Client: The target is a two-component system response regulator from Imperialibacter: MIQETEDQPYLLLADDSEEDADLTARVLRGGKLIEHVVHFYDGAQLLDYVFSSSFRAHPLLLLLDLDMPKTHGLEVLRKMKGDGDKKHIPVVVMSGCSDEGVIKQTYELGVNGFVRKHTQFEKFKEEILHVGEFWLKTNYYPGFWNSRQV

The starting nanobody is: QVQLQESGGGLVQAGGSLRLSCTTSGRTSSIPLVSWFRQAPGEEREFVGAISLSIGYTYYADSVKGRFTISRDNAKNTFYLQMNSLKTEDTAVYYCAASRDGMFRLTPRYYDYWGQGTQVTVSS

Structure prediction before any mutation:
């Protein structure tokens, strides 16, 4: 499965909203934070990819919408952080829900960050840029030395 | 400046199989993703499945998962849609499409290049 002549850094995005996913990718690319965004519409497809033999190791970050159909985002987080190999992948949750109980649950499961989705475009853009600057440019994480940095 | 051409459509009985081909030409070396869509009369184009060339992963709509398989022949710049266990509701014009980004897109407006389509008719 490992096939390309060069490993390009990439970001995993799990979000059932095509419009939100498009906006997120455009903001990150416009900020020159990452070129390759791989988007999944539901958590089941994301988990199928991540735990498959075709999984390309060392995505820089998973941006995870909690409210996806079929597999709840909390279950995705639980499976990712419960696995000895996948727990190293940073996971930042994005959610329109501001329920403090849900936020607490994600931290109990080991989330690396929780960002609220704003309905206002400029605030949403600002939050994505903040997440991207830290996790894609500033953060050091095991395994990233073999990946290309953008 | 990418051209796409579908082929392999036709008439098939329910329960049967059919393989569609999508041949790409032009500046194809930088295409990160190829998708299949279908359109029944009076309906909008519906996402069927895609292959990401950047990560080597295939993604399918629920309605076809387990029955359809997307594959690639690198030597011929050809992408295949293998359709098994066909149903009458699979009757449609099938299109291949190419995107300049590597995101699996369900909405046709995100695709830059389209083929002309090939008719698949599944009879009972």
């Amino acid at each position: 499965m490992i096939q390309e002549t060069e490993d390009q850094p990439y970001l995993l995005l799990a979000d059932d909203s095509e419009e939100d996913a498009d906006l997120t990718a455009r903001v990150l690319r416009g900020g020159k934070l990452i070129e390759h965004v791989v988007h999944f519409y539901d958590g089941a497809q994301l988990l199928d990819y991540v735990f498959s033999s075709s999984f390309r190791a060392h995505p820089l970050l998973l941006l995870l919408d909690l409210d996806m159909p079929k597999t709840h985002g909390l279950e995705v987080l639980r499976k990712m952080k419960g696995d000895g190999d996948k727990k190293h992948i940073p996971v930042v949750v994005m959610s329109g829900c501001s329920d403090e109980g849900v936020i607490k649950q994600t931290y109990e499961l080991g989330v690396n960050g929780f960002v609220r989705k704003h309905t206002q475009f400029e605030k949403f853009k600002e939050e994505i840029l903040h997440v991207g600057e830290f996790w894609l440019k500033t953060n050091y994480y095991p395994g990233f030395w073999n990946s290309r940095q953008v | 400046q990418v051209q796409l051409q579908e082929s392999g459509g036709g008439l098939v009985q329910a329960g049967g199989s059919l393989r569609l081909s999508c041949t790409t030409s032009g500046r194809t070396s930088s295409i990160p993703l190829v998708s299949w869509f279908r359109q029944a009369p009076g309906e909008e184009r519906e996402f069927v499945g895609a292959i990401s060339l950047s990560i080597g992963y295939t993604y399918y709509a629920d309605s076809v998962k387990g029955r359809f398989t997307i594959s690639r022949d690198n030597a011929k710049n050809t992408f295949y849609l293998q359709m098994n266990s066909l149903k009458t509701e699979d009757t449609a014009v099938y299109y291949c499409a190419a995107s300049r980004d590597g995101m699996f897109r369900l909405t046709p407006r995100y695709y830059d290049y389209w083929g002309q389509g090939t008719q698949v008719t599944v009879s009972s």

Where does it sit?

Consultant: It covers a target helix carrying E18, A21, D22, A25 and R29, the strand from H36 to F40, and nearby Y41, Q45, D48 and Y49. Binder CDR3 lies against the helix and strand, while CDR2 rests around target V38, F40 and Y49. Numbering is sequential along each chain, with no antibody scheme. All structures and binding effects here are computed estimates, untested by experiment.

Client: What does Y59S/F104S do to the starting design?

Consultant: Predicted binding is reduced. In the parent, meaning the best design so far, binder Y59 lies against target Y41 and Q45, and binder F104 makes a backbone hydrogen bond to Y41. With the serines, no reliable pose emerges. Losing aromatic surface is a plausible cause, though neither replacement is isolated. The start remains the parent.

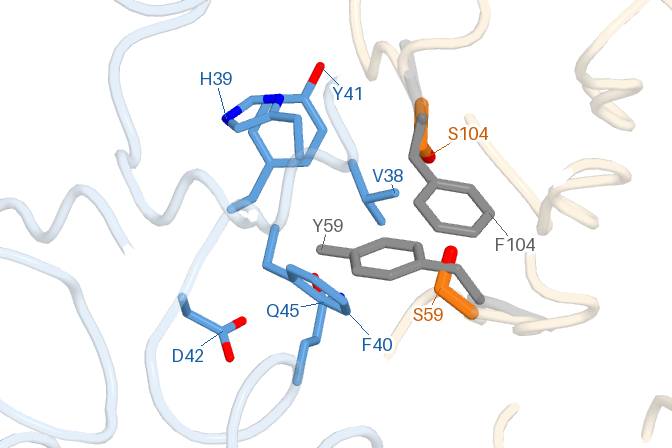
Y59S/F104S is shown near target H39, F40, Y41 and Q45, with old side chains gray, new ones orange and target residues blue. Throughout, dashed lines are the polar contacts of just the one model drawn; the description keeps to bonds found in a majority of the models.

Client: What about L106R in CDR3?

Consultant: It is predicted to bind better, and is carried forward. Like leucine, arginine rests on target Y41 and makes a backbone hydrogen bond to target E18. The backbone bond to Y41 goes, as does that between binder S54 and target R56, and binder D101 ends up near the like-charged target D22. These contacts do not explain the gain, though a positive side chain may suit an aromatic ring in acidic surroundings.

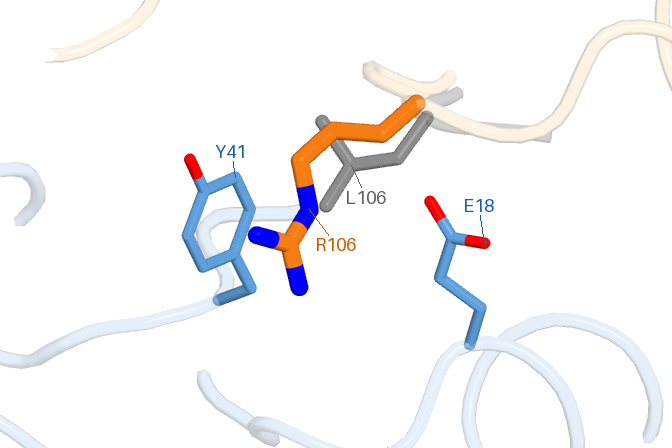
L106R is shown beside target E18 and Y41.

Client: How does Y110I fare on that parent?

Consultant: The predicted effect is strongly negative. Binder Y110 lies against target D22, whereas the isoleucine design cannot be placed with confidence. A shorter, branched aliphatic group probably substitutes poorly for a polar ring against this acidic helix.

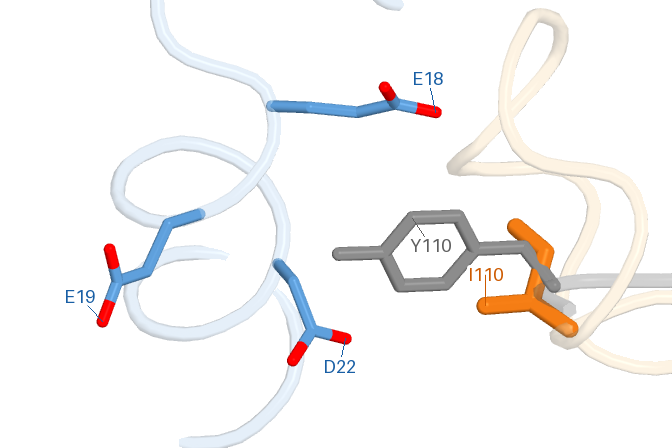
Y110I is shown with target E18, E19 and D22.

Client: And S54D/R106G?

Consultant: It scores far below the parent. Binder S54 only grazes target R56, while binder R106 engages target E18 and Y41. The new design has no dependable pose to compare. Glycine removes the side chain covering Y41 and may loosen the loop, but the added negative charge at binder position 54 could also contribute.

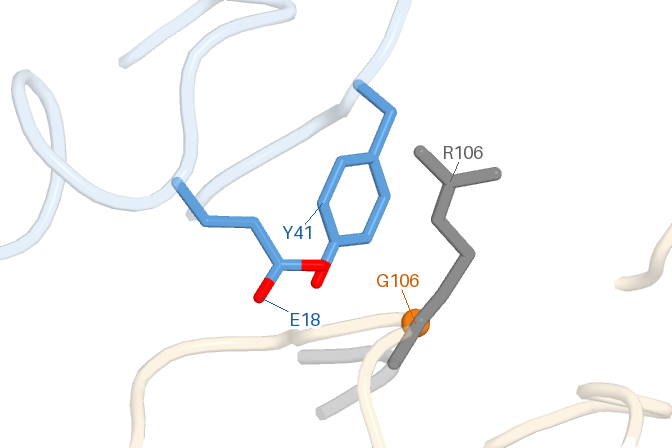
R106G is shown next to target E18 and Y41.

Client: What happens with R106I/T107Y?

Consultant: Predicted binding is greatly reduced. In the parent, binder R106 covers target Y41 and binder T107 hydrogen-bonds to target E18; afterwards the binding arrangement is uncertain. Tyrosine may be too long to put its hydroxyl where threonine does, or the branched isoleucine may fit the loop poorly.

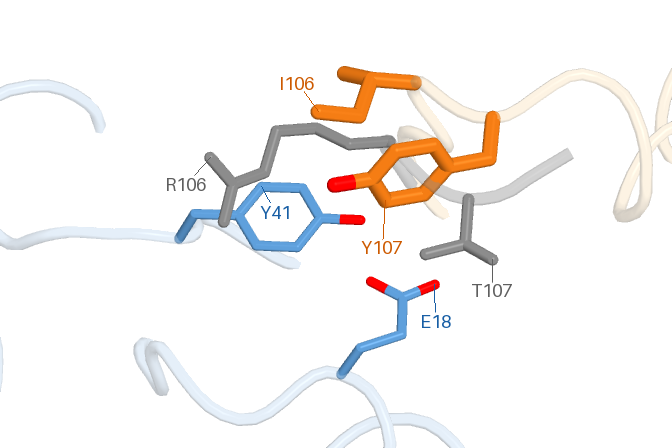
R106I/T107Y is shown with target E18 and Y41.

Client: How about D101E/T107S/P108A?

Consultant: That design is predicted to bind much worse. In the parent, binder D101 sits near target D22, binder T107 bonds to target E18, and binder P108 has no consistent contact. No trustworthy pose results, so the cause is unclear. Glutamate retains the negative charge, while serine and alanine may leave CDR3 more flexible.

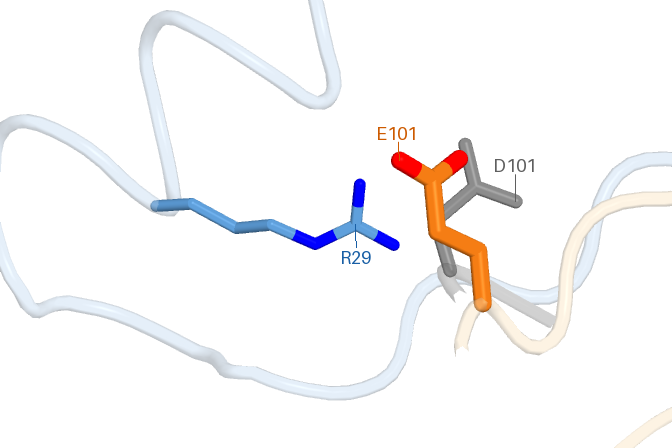
D101E is shown beside target R29.

Client: What is the prediction for Y57G/D101T?

Consultant: The pair is predicted to be highly deleterious. Binder Y57 lies against target F40 and Y49 and hydrogen-bonds to target D48 and the Q45 backbone. Glycine has neither ring nor hydroxyl, and the model settles on no clear placement. Threonine removes the binder charge near target D22, so I suspect the lost tyrosine, although the effects are not separated.

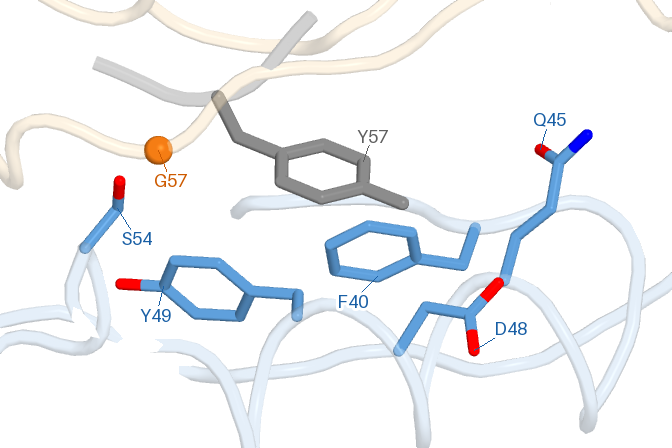
Y57G is shown among target F40, Q45, D48 and Y49.

Client: And S29G, in CDR1?

Consultant: Predicted binding is essentially unchanged. Binder S29 has no lasting contact, and glycine merely brushes target M1, which suggests a peripheral position. The parent still carries only L106R.

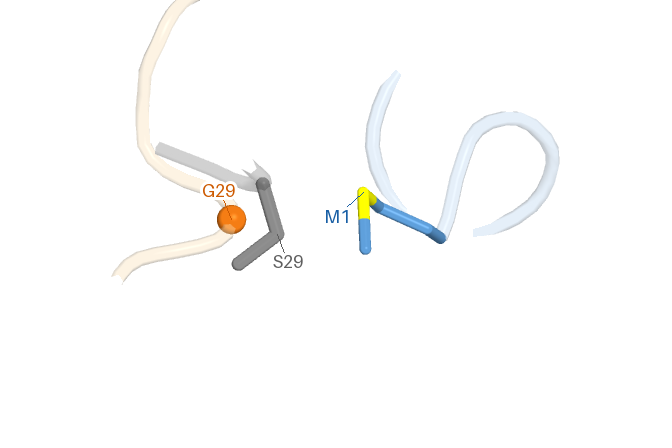
S29G is shown near target M1.

Client: What does M103F/F104Y/T107S do?

Consultant: It scores below the parent. Binder F103 touches the same target residues as methionine: A21, A25, V37 and H39. Binder position 104 trades a backbone bond to target H39 for packing against Y41, and binder S107 keeps the hydrogen bond to target E18 while adding a backbone one. The contacts do not explain the decline. A rigid ring at 103 might fit less comfortably than flexible methionine.

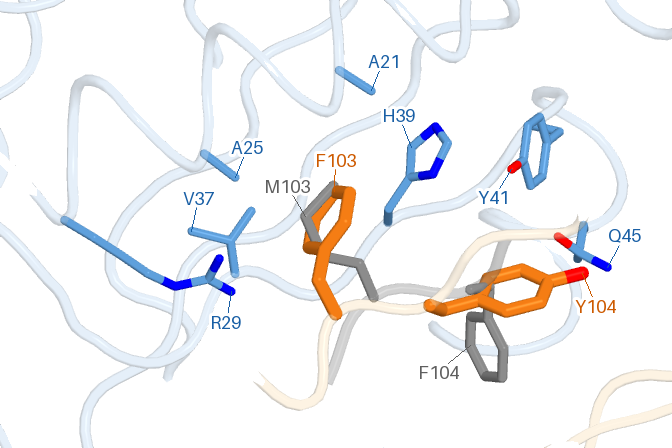
M103F/F104Y is shown with target A21, A25, V37, H39 and Y41.

Client: How does S54L/R106Y compare?

Consultant: Predicted binding is improved, and this becomes the parent. Where binder S54 hardly reaches target R56, leucine nestles against target Y10 and H36. Binder Y106 preserves arginine's contacts with target E18 and Y41. The pose shifts, moving binder Y59 from target Q45 to F40 and the H39 backbone. The new nonpolar contact at 54 is a reasonable explanation, but the credit belongs to the pair.

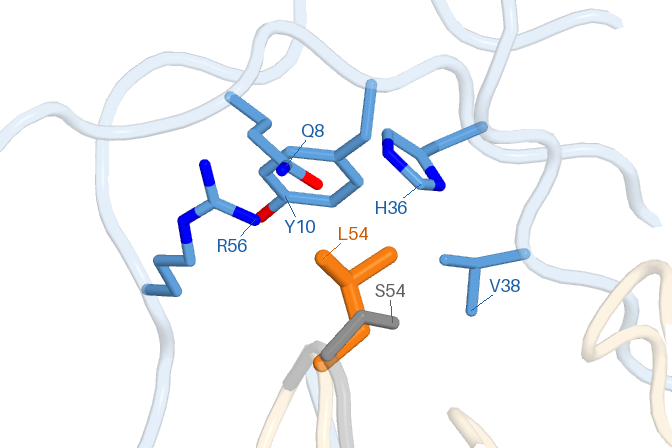
S54L is shown among target Y10, H36, V38 and R56.

Client: What about its neighbor, I55N?

Consultant: The predicted effect is negative. Binder I55 sits against target Y10, V38 and Y49. Asparagine hydrogen-bonds to Y49 and touches target R56, but leaves Y10 and V38. This patch appears to favor hydrophobic coverage over an added polar bond.

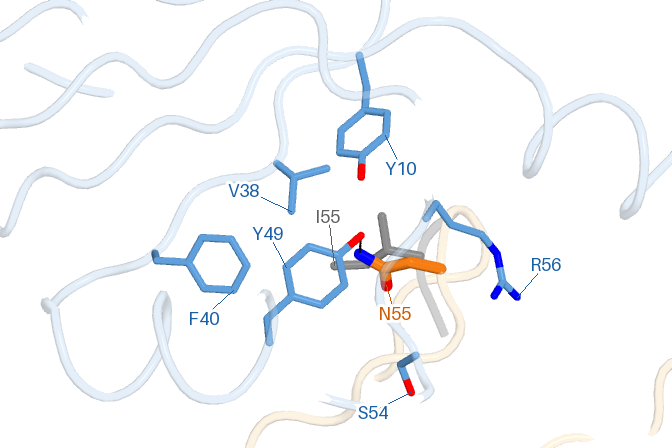
I55N is shown with target Y10, V38, Y49 and R56.

Client: And Y110Q?

Consultant: It is predicted to bind far worse. Binder Y110 lies across target E18 and D22, which glutamine scarcely reaches. Binder Y59 and F104 also lose their hydrogen bonds with target H39. Taken with the isoleucine result, this suggests that a ring at 110 helps seat the binder in a way that polarity or hydrophobicity alone does not.

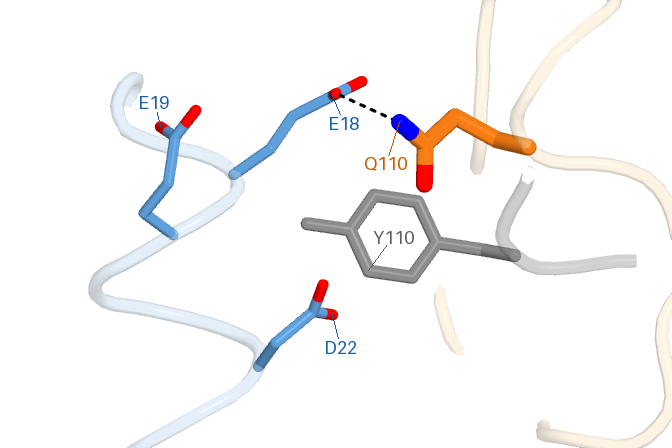
Y110Q is shown beside target E18, E19 and D22.

Client: What comes of G56S/Y57V/Y59V?

Consultant: Predicted binding is sharply reduced. Binder position 56 makes no stable contact either way. Binder V57 keeps target Y49 but loses the tyrosine's contacts with F40 and D48; binder V59 keeps F40 but loses the bond to the target H39 backbone. The pose moves, bringing binder D62 near the like-charged target D42, though binder K65 gains a salt bridge to D48. The valines probably lack the reach and hydroxyls that serve this pose, but losing glycine could also alter the loop.

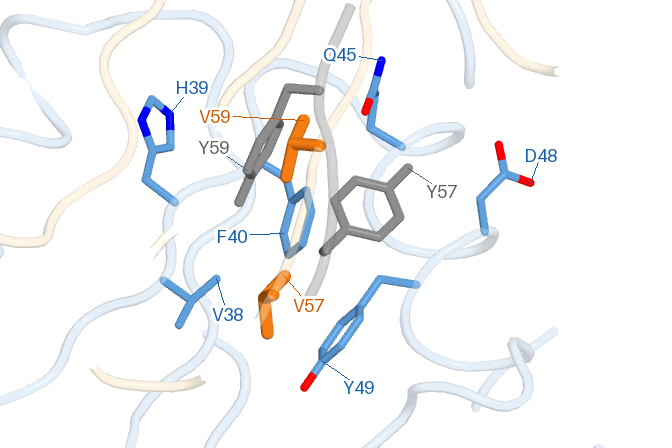
Y57V/Y59V is shown with target H39, F40, D48 and Y49.

Client: How does L54I/D101N/Y110H fare?

Consultant: It scores far above the parent and takes its place. Binder I54 retains target Y10 and H36, adds T5 and V38, and makes a backbone bond to target R56. Binder N101 keeps a backbone bond to target R29, giving up the salt bridge with it but also the repulsion from target D22. Binder H110 hydrogen-bonds to target E18 in place of tyrosine's packing.

The pose shifts too: binder F104 settles against target E18, A21 and D22, while binder Y57 loses target F40 and its bond to D48. Broader packing, less repulsion and a ring that bonds to E18 may all help, but none is isolated.

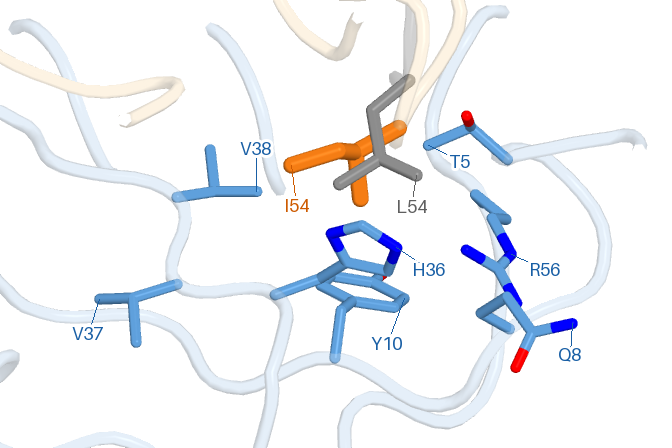
L54I is shown among target T5, Y10, H36, V38 and R56.

Client: What does Y106P do?

Consultant: It is predicted to be deleterious. Proline still touches target Y41 but lacks tyrosine's hydrogen bond to target Q45. Binder N101 loses its bond to target R29, and binder F104 leaves target E18 and A21. Proline's constrained backbone may reshape CDR3, outweighing the contacts that binder Y57 regains.

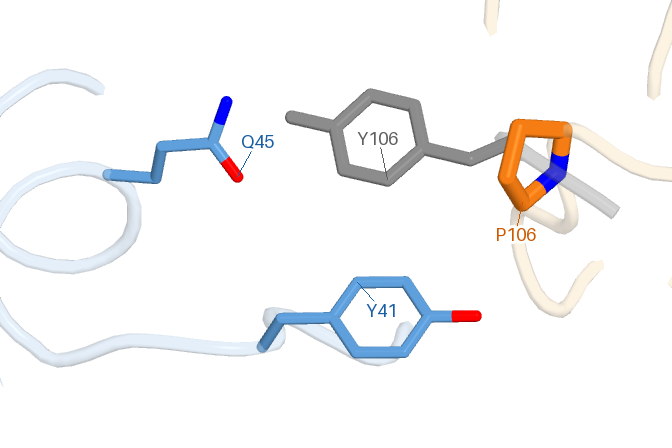
Y106P is shown next to target Y41 and Q45.

Client: And S30R/M103F/F104V?

Consultant: The predicted effect is large and negative. Binder position 30 only skims target T5 either way, and binder F103 keeps methionine's partners. Binder V104 makes a backbone bond to target Y41 but loses phenylalanine's packing against target E18, A21, D22 and H39. Binder R105 also loses target H39, Y41 and Q45. The smaller side chain at 104 is a likely contributor, though M103F may share the blame.

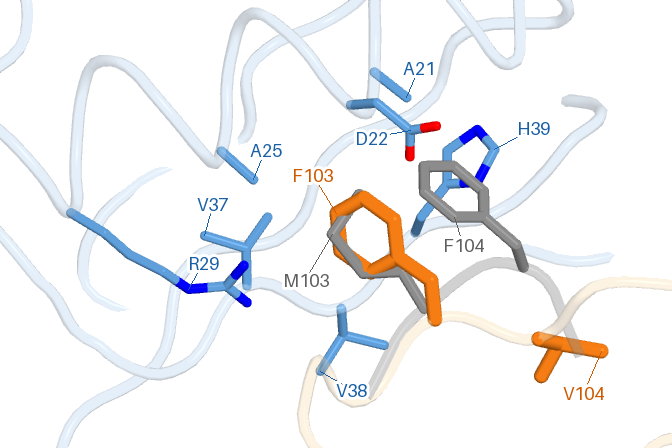
M103F/F104V is shown with target A21, D22, A25, V37 and H39.

Client: Which design ranks highest overall?

Consultant: The one carrying S54I/D101N/L106Y/Y110H relative to the start. It is predicted to bind far better than the start, with a confidently modeled interface: QVQLQESGGGLVQAGGSLRLSCTTSGRTSSIPLVSWFRQAPGEEREFVGAISLIIGYTYYADSVKGRFTISRDNAKNTFYLQMNSLKTEDTAVYYCAASRNGMFRYTPRHYDYWGQGTQVTVSS

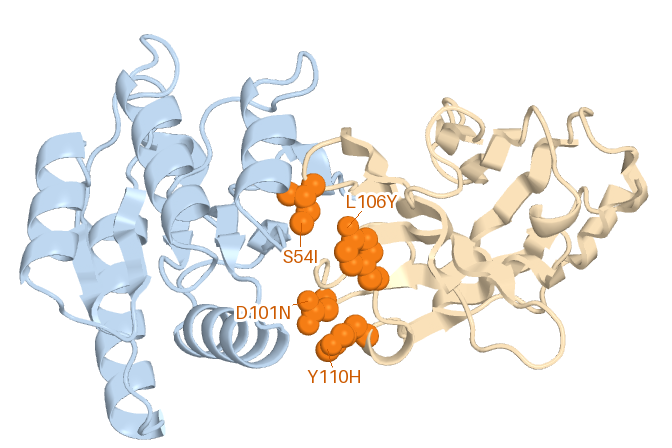
The whole complex is shown with the target pale blue, the binder pale orange and the S54I/D101N/L106Y/Y110H side chains as orange spheres.

Client: So what does this target want from a binder?

Consultant: In CDR2, the predictions favor hydrophobic side chains at 54 and 55 against target Y10 and V38, with tyrosines at 57 and 59 over target Y49 and F40. In CDR3, they favor methionine at 103 and phenylalanine at 104 between helix and strand, and binder R105 and Y106 on target Y41 and Q45. Target E18 is met by polar or positive partners, binder T107, R109 and H110, while neutral N101 avoids repelling target D22. Binder framework residues R72 and K76 add salt bridges to target E6.

Single replacements argue against asparagine at binder position 55, proline at 106 and, most strongly, removing the ring at 110. Combined replacements suggest, less certainly, avoiding small side chains at 57, 59 and 104, and bulky rings at 103 and 107.